Side-chain swaps in an antibody Fv modelled against the quinol monooxygenase YgiN

The Fv covered a mostly helical surface of YgiN, a quinol monooxygenase from Alphaproteobacteria, along with parts of the neighboring strands. Every structure and binding outcome described here was predicted by computation, and none was measured.

Target: MFTLTAILRAKPGHEDKVKAALLKVGAFAREQEPDTAGFFVSQSAEDARVFVTHERFADQAAMDRHNQGAGSKGFFAEAGDLLDGPVTVVTGPEIFEK

Starting Fv: VH: QVQLPESGPRLVKPSETLSLTCSVSGENINIDKYWWTWIRQHPGKGLEWIGNILFGDFKLYSPSLKTRLTISIDTSKNQFYLRLNSATAADTAVYYCARDPPGDKDKNDPDDDTGVWGQGTTVTVSS VL: DIVMTQSPLSLPVTPGEPASISCRSSQSVQRFGFGWAFDWYLQKPGQSPQLLIYLASRRDSGVPDRFSGSGSGTYFTLKISRVEAEDVGVYYCMQDLFVPETFGQGTKVEIK

Folding the sequences together gives this model.
Amino acid sequence: MFTLTAILRAKPGHEDKVKAALLKVGAFAREQEPDTAGFFVSQSAEDARVFVTHERFADQAAMDRHNQGAGSKGFFAEAGDLLDGPVTVVTGPEIFEK
Amino acid sequence: QVQLPESGPRLVKPSETLSLTCSVSGENINIDKYWWTWIRQHPGKGLEWIGNILFGDFKLYSPSLKTRLTISIDTSKNQFYLRLNSATAADTAVYYCARDPPGDKDKNDPDDDTGVWGQGTTVTVSS
Amino acid sequence: DIVMTQSPLSLPVTPGEPASISCRSSQSVQRFGFGWAFDWYLQKPGQSPQLLIYLASRRDSGVPDRFSGSGSGTYFTLKISRVEAEDVGVYYCMQDLFVPETFGQGTKVEIK
Repeated sequence: MFTLTAILRAKPGHEDKVKAALLKVGAFAREQEPDTAGFFVSQSAEDARVFVTHERFADQAAMDRHNQGAGSKGFFAEAGDLLDGPVTVVTGPEIFEK
Repeated sequence: QVQLPESGPRLVKPSETLSLTCSVSGENINIDKYWWTWIRQHPGKGLEWIGNILFGDFKLYSPSLKTRLTISIDTSKNQFYLRLNSATAADTAVYYCARDPPGDKDKNDPDDDTGVWGQGTTVTVSS
Repeated sequence: DIVMTQSPLSLPVTPGEPASISCRSSQSVQRFGFGWAFDWYLQKPGQSPQLLIYLASRRDSGVPDRFSGSGSGTYFTLKISRVEAEDVGVYYCMQDLFVPETFGQGTKVEIK
């Protein structure tokens, strides 16, 4: 598996819109992206503006399809301007799974 | 082979609703992962994006048209639609429907990286 | 709105010669550090537009390999290595990262 972890921060007052957009792209991945093996979203208990995604792909090509695909386009169009600063992204091979 | 014929009235009176249909053939709009798009081209001008819809309730509208614009999908008919209320002469154009190109190519679907456009339909808004 | 500025707007060409069209976006069109949301289209006389290049550099199915796209950030280039008579028409760049999605003004390519 190849993985991506993202940390997103909403601008103040836009937390609900960013959350809704993340849930929509998650639903799209569930229904339309068979090579996206997992898409997990959490909201920080310490700061409601902060969201973390953990994404699992069959391989790096599957990650590229997701990142350049229709669901990701929809997320950026709805939420890209509502983010406070750049998205932190870390990618790599999965080295342990329980 | 995917085809996207546009249809609808070619003459629309001012203040009436401009309504167009894009009929999708060669694939099922219900289960596909494409953005379905309306574009127009005014006489002698370049291309203007109107809006698009992704199955699963994503809709993007041009801000200049948003208050008059509805894009919708009927999966049972394999069609998507454009409605532009309160038409004016400024809405006279050739209207195209299109399937946006996908992101990176899915090697198991040879049509994934092909953008498809309809042939266009001319709509004139005039008294 | 993201402005897409093409240069030149008119490009007379001689068949067999190379041609180049540039497009500058008013902002970067990179989606979260991945891929360029940037396309090239050709509208031949009397026809609907057709996709040539997507993701800045990927040729669509059936597009001849004499067409190539390159660029990053805010500056992108379409090259035709050997112009053919069938390549005449209006070329448009386009971004689909920001709403509204926007096209360049077009570059009219014609045989001189």

Numbering is sequential along each chain rather than by an antibody convention. Binder residues are labelled heavy or light, and all others belong to the target. Each mutant was compared with the parent, the best design up to that point.

The first mutant combined heavy F58R, light F98R and light V99I. Heavy F58 had rested against K24, G74 and E78, light F98 against F76, and light V99 had grazed A77. Predicted affinity rose, and this became the parent. Heavy R58 formed a salt bridge with E78 and a hydrogen bond to the G74 backbone, despite the like charge of K24 nearby. Light R98 paired with D81 and bonded to the G80 backbone, while light I99 settled against A77. Matching the acidic residues probably helped, though no swap was tested alone.

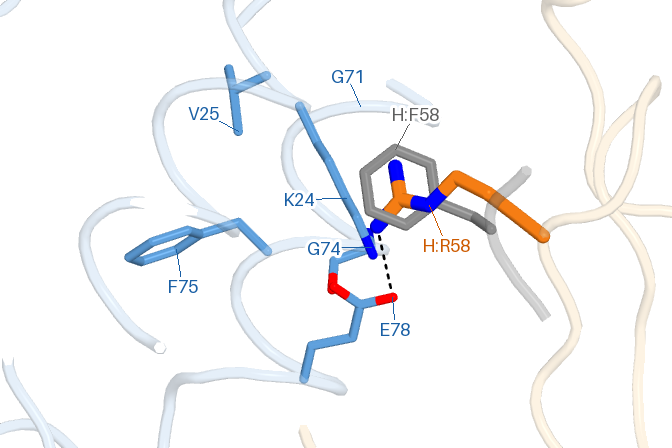
Heavy F58R near target K24, G74 and E78, with the old side chain gray, the new one orange and target residues blue. Dashes in these pictures mark polar contacts in a single prediction; the description keeps to bonds found in a majority of the models.

Heavy P102D, heavy D106K and light F34G came next. Heavy P102 had no stable contact, heavy D106 skimmed R65, and light F34 lay against V89. The swaps were predicted to be harmless, and the parent was kept. Heavy D102 brushed Q68 and A70, while the other new residues made no lasting contact. The light F34 ring appeared dispensable.

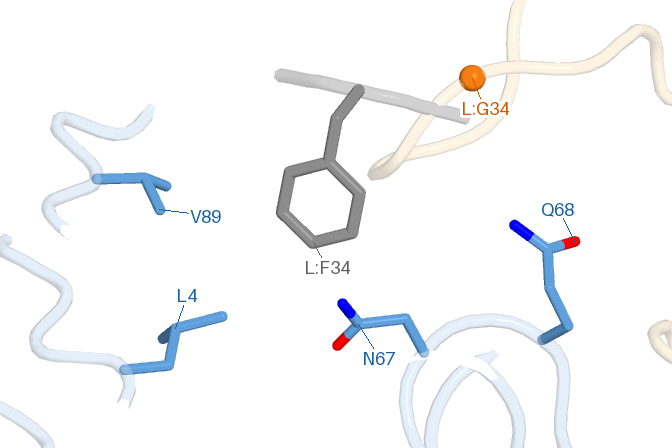
Light F34G with target L4, N67, Q68 and V89.

Heavy N52G, heavy D104E and light F34L altered a marginal contact with K73, packing against D64 and R65, and the V89 contact, respectively. Predicted affinity was essentially unchanged, so the parent stayed. Heavy G52 and light L34 had no regular partner. Heavy E104 reproduced the aspartate's contacts, including its like-charge approach to D64, so the local chemistry changed little.

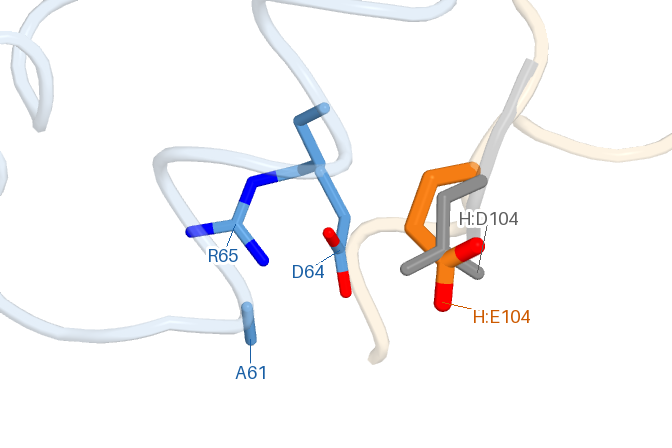
Heavy D104E beside target D64 and R65.

Heavy R58V and light R98W replaced the arginines paired with E78 and D81, and light L55Y replaced a leucine lying against Q68. This mutant was strongly disfavored by the calculation. No reliable binding pose emerged. Removing both salt-bridging side chains was a plausible cause, although the bulkier tyrosine could have contributed.

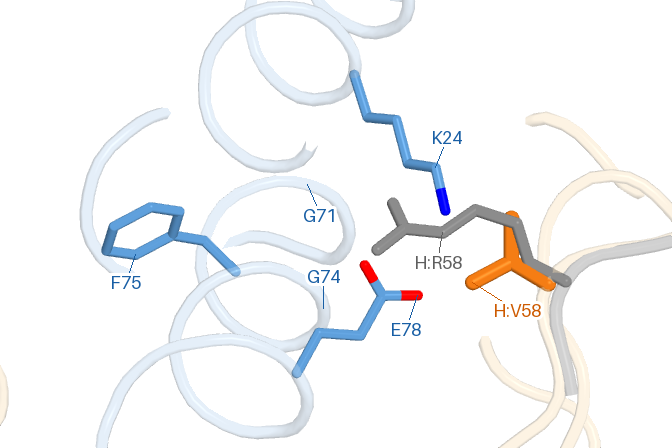
Heavy R58V overlaid on the parent's pose, with target K24, G74 and E78.

Another mutant carried heavy L60E, light F34I and light R98K, at positions touching A77, V89, and G80 and D81, respectively. It was expected to be a much weaker binder. Heavy E60 still met A77, light I34 shifted to N67, and light K98 kept the D81 salt bridge but lost G80. These modest changes did not readily explain the drop, though a glutamate near the acidic E78 may have been unfavorable.

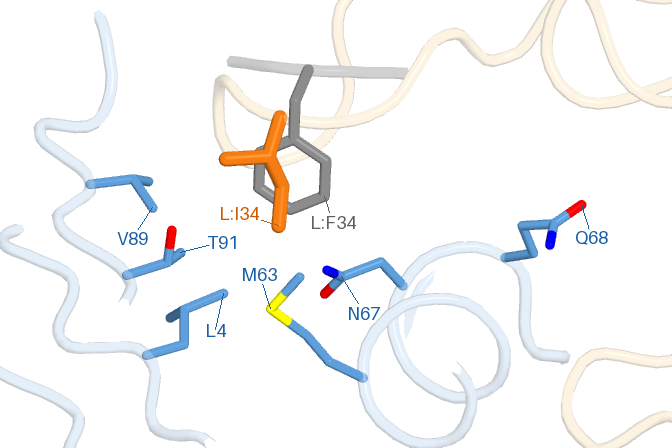
Light F34I with target L4, N67 and V89.

Heavy L60I, D100L and D106Y changed the residues that packed against A77, formed a salt bridge with K73 and grazed R65, respectively. Together they were predicted to be very harmful, and the Fv could not be placed with confidence. Leucine cannot balance a lysine's charge, which made heavy D100L a reasonable suspect.

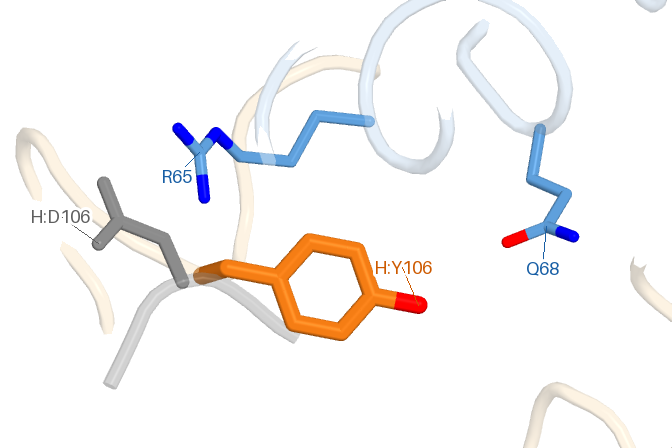
Heavy D106Y with target R65 and Q68.

Heavy R58H, L60I and D104V were then combined, affecting the E78 salt bridge, the A77 contact and the packing against D64 and R65. Predicted affinity fell sharply, with no dependable pose to inspect. Histidine, shorter than arginine and mostly neutral, was probably a poor partner for E78, but the swaps could not be separated.

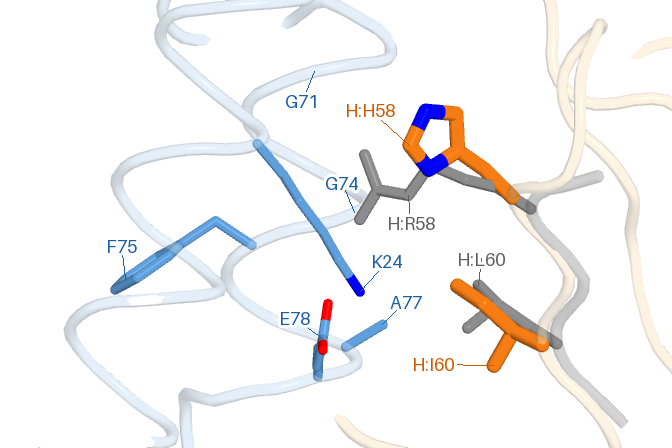
Heavy R58H and L60I with target K24, G74, A77 and E78.

Heavy W35D, L54M and R58A followed. Heavy W35 had bonded to the A70 backbone and lain against A70 and K73, heavy L54 had touched F28, and heavy R58 had paired with E78. The mutant underperformed severely in silico and yielded no credible pose. Losing both the broad indole surface and the arginine's charge presumably removed too much of the interface.

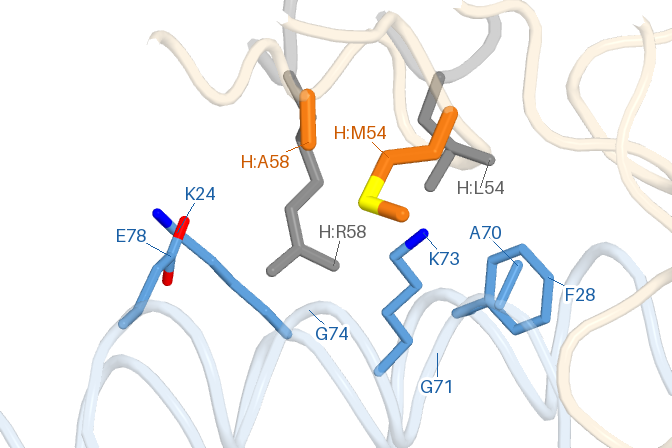
Heavy R58A and L54M overlaid on the parent's pose, with target K24, F28 and E78.

The next swaps were heavy D104Q, light F32I and light G35I. Heavy D104 had sat against D64 and R65, light F32 against S72 and F76, and light G35 had scarcely reached Q68. They were predicted to be helpful, and the mutant became the parent. Heavy Q104 bonded to Q68 through its backbone and carried no charge to repel D64. Light I32 met N67, F76 and V89, and light I35 covered N67 and Q68. Light R31 gained a bond to the N67 backbone, while light F34 left V89. Closer aliphatic packing and reduced repulsion may both have contributed.

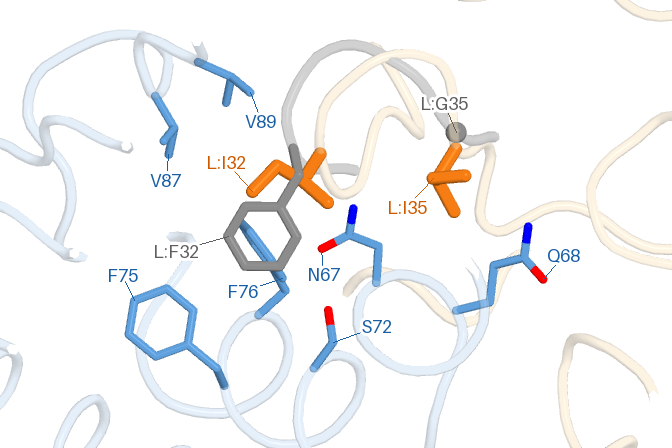
Light F32I and G35I with target N67, Q68, F76 and V89.

Heavy L54Y, heavy G103I and light I99G changed a contact with F28 and glancing contacts with Q68 and A77, respectively. The calculation disfavored this mutant by a wide margin. Heavy I103 packed against Q68, but heavy Y54 and light G99 had no consistent partner. Losing the F28 contact or the glycine's flexibility in heavy CDR3 might have been responsible.

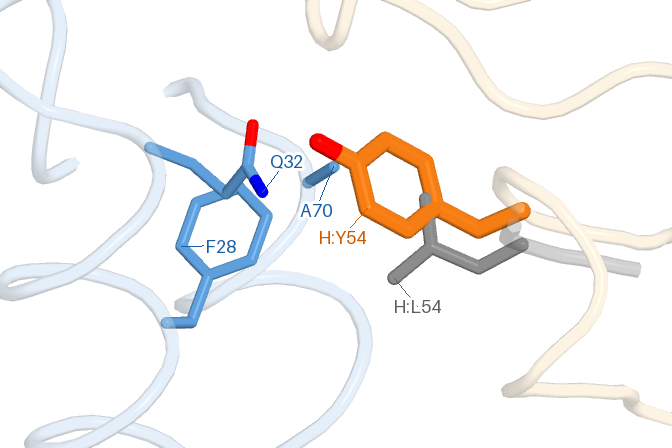
Heavy L54Y with target F28, Q32 and A70.

Heavy K33A, heavy F55Y and light G33L involved largely unengaged positions, with only heavy K33 brushing F28, Q32 and A70. This mutant outperformed the parent in silico and replaced it. Heavy A33 fitted against F28 and Q32, heavy Y55 formed hydrogen bonds with E31 and Q32, and light L33 reached M63, V89 and T91. Heavy D32 no longer approached the like-charged E31, and light R58 gained a bond to Q68. The benefit probably came from engaging more surface at both flanks of the site.

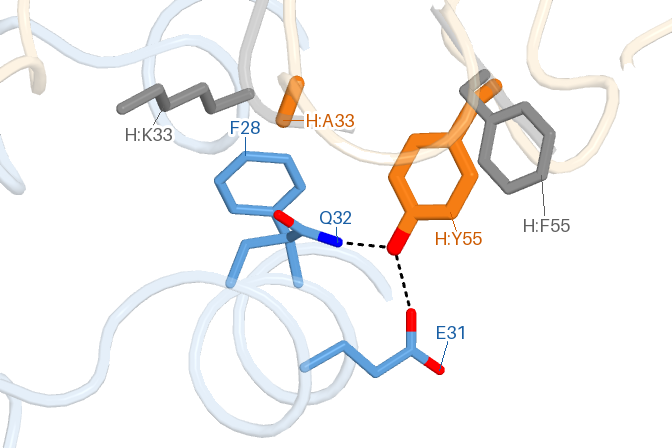
Heavy K33A and F55Y with target F28, E31 and Q32.

Heavy L54F, light R31Q and light R58H were tested together. Heavy L54 had touched F28, and light R58 had bonded to Q68. Light R31 had bonded to the backbone of N67, Q68 and G69 while lying along S72, K73 and F76. Predicted affinity dropped steeply. Heavy F54 touched F28 and A70, and light H58 lost Q68. Light Q31 bonded to N67 and S72 but no longer to Q68 or G69, suggesting that glutamine could not reproduce arginine's multipoint grip on the backbone.

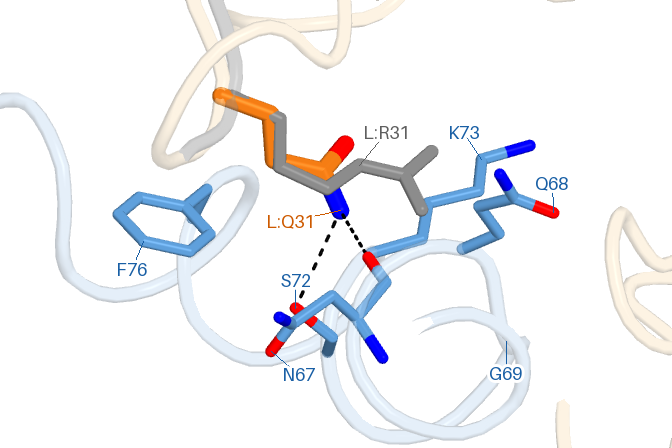
Light R31Q with target N67, Q68, G69 and S72.

Heavy R58E, light R31M and light L97F altered the E78 salt bridge, the bonds to the N67–G69 backbone, and contacts with F76 and A77. A far weaker binder was expected. Heavy E58 only grazed K24, light M31 kept its packing without the hydrogen bonds, and light F97 retained F76 but lost a backbone bond to A77. The salt bridge between heavy D100 and K73 also disappeared. Charge reversal near E78 and the lost polar contacts were likely costs.

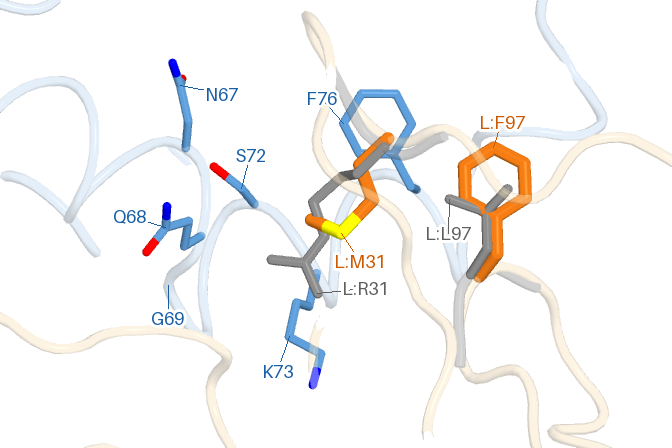
Light R31M and L97F with target N67, Q68, G69 and F76.

Light R31M was also combined with heavy L60I and light I35N. Light R31 had held the N67–G69 backbone, heavy L60 had covered A77 and E78, and light I35 had covered N67 and Q68. The combination was predicted to be harmful. Light M31 again lacked the hydrogen bonds, heavy I60 drew back from its partners, and light N35 bonded to Q68 but left N67. The new bond apparently did not offset these losses.

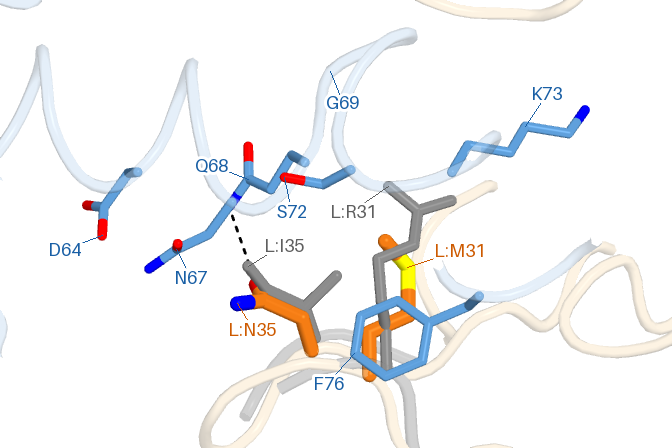
Light R31M and I35N with target N67, Q68, G69 and S72.

Heavy Y55F, light R58K and light E101Y changed residues that bonded to E31 and Q32, bonded to Q68, and paired with K73, respectively. Predicted affinity held roughly level, and the parent was retained. Heavy F55 still lay against Q32, light K58 skimmed Q68, and light Y101 rested on K73 and A77. The lost polar contacts seemed nonessential, unless the new packing compensated.

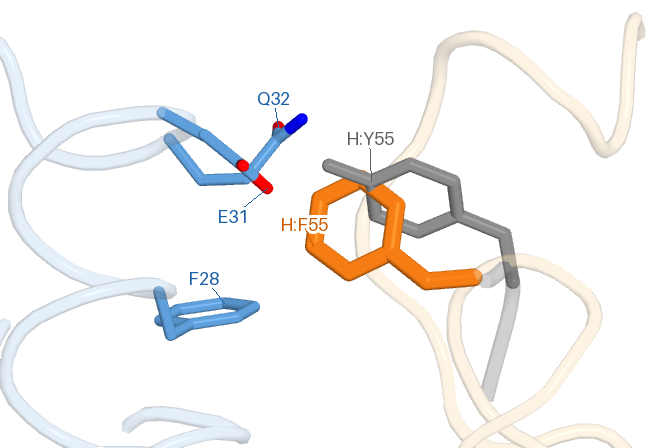
Heavy Y55F with target F28, E31 and Q32.

The best design overall carried heavy K33A, F55Y, F58R and D104Q with light F32I, G33L, G35I, F98R and V99I. It was expected to be a much stronger binder than the starting Fv, and its interface was modelled with confidence.

Final Fv: VH: QVQLPESGPRLVKPSETLSLTCSVSGENINIDAYWWTWIRQHPGKGLEWIGNILYGDRKLYSPSLKTRLTISIDTSKNQFYLRLNSATAADTAVYYCARDPPGQKDKNDPDDDTGVWGQGTTVTVSS VL: DIVMTQSPLSLPVTPGEPASISCRSSQSVQRILFIWAFDWYLQKPGQSPQLLIYLASRRDSGVPDRFSGSGSGTYFTLKISRVEAEDVGVYYCMQDLRIPETFGQGTKVEIK

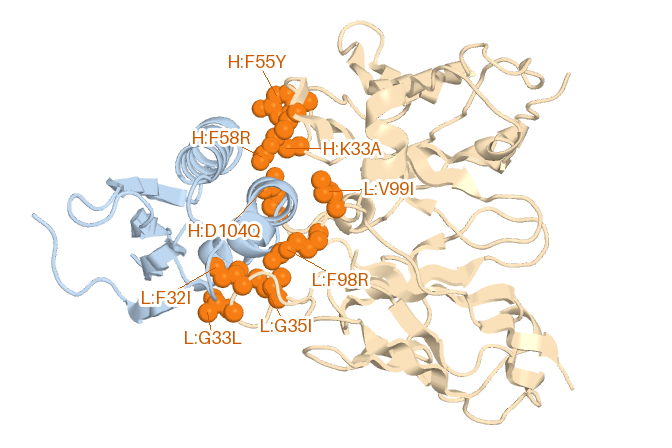
The final complex, with the target pale blue, the binder pale orange and side chains that differ from the start as orange spheres.

The predictions favored arginines at heavy 58 facing E78, light 98 facing D81, and light 31 against the N67–G69 backbone. Every mutant replacing one of these fared worse, although always alongside other swaps. The favored design met K73 with acidic heavy D100 and light D96, and kept heavy W35 over A70 and leucines at heavy 54 and 60 against F28 and A77. Aliphatic side chains at light 32, 33 and 35 suited the surface formed by M63, N67, F76 and V89, with a small residue at heavy 33, an aromatic at heavy 55 and neutral glutamine at heavy 104. Light 34, light 101 and the heavy Y55 hydroxyl appeared less demanding. The calculations argued against shortening the three key arginines, placing acids near E78, or stripping charge and packing from around K73.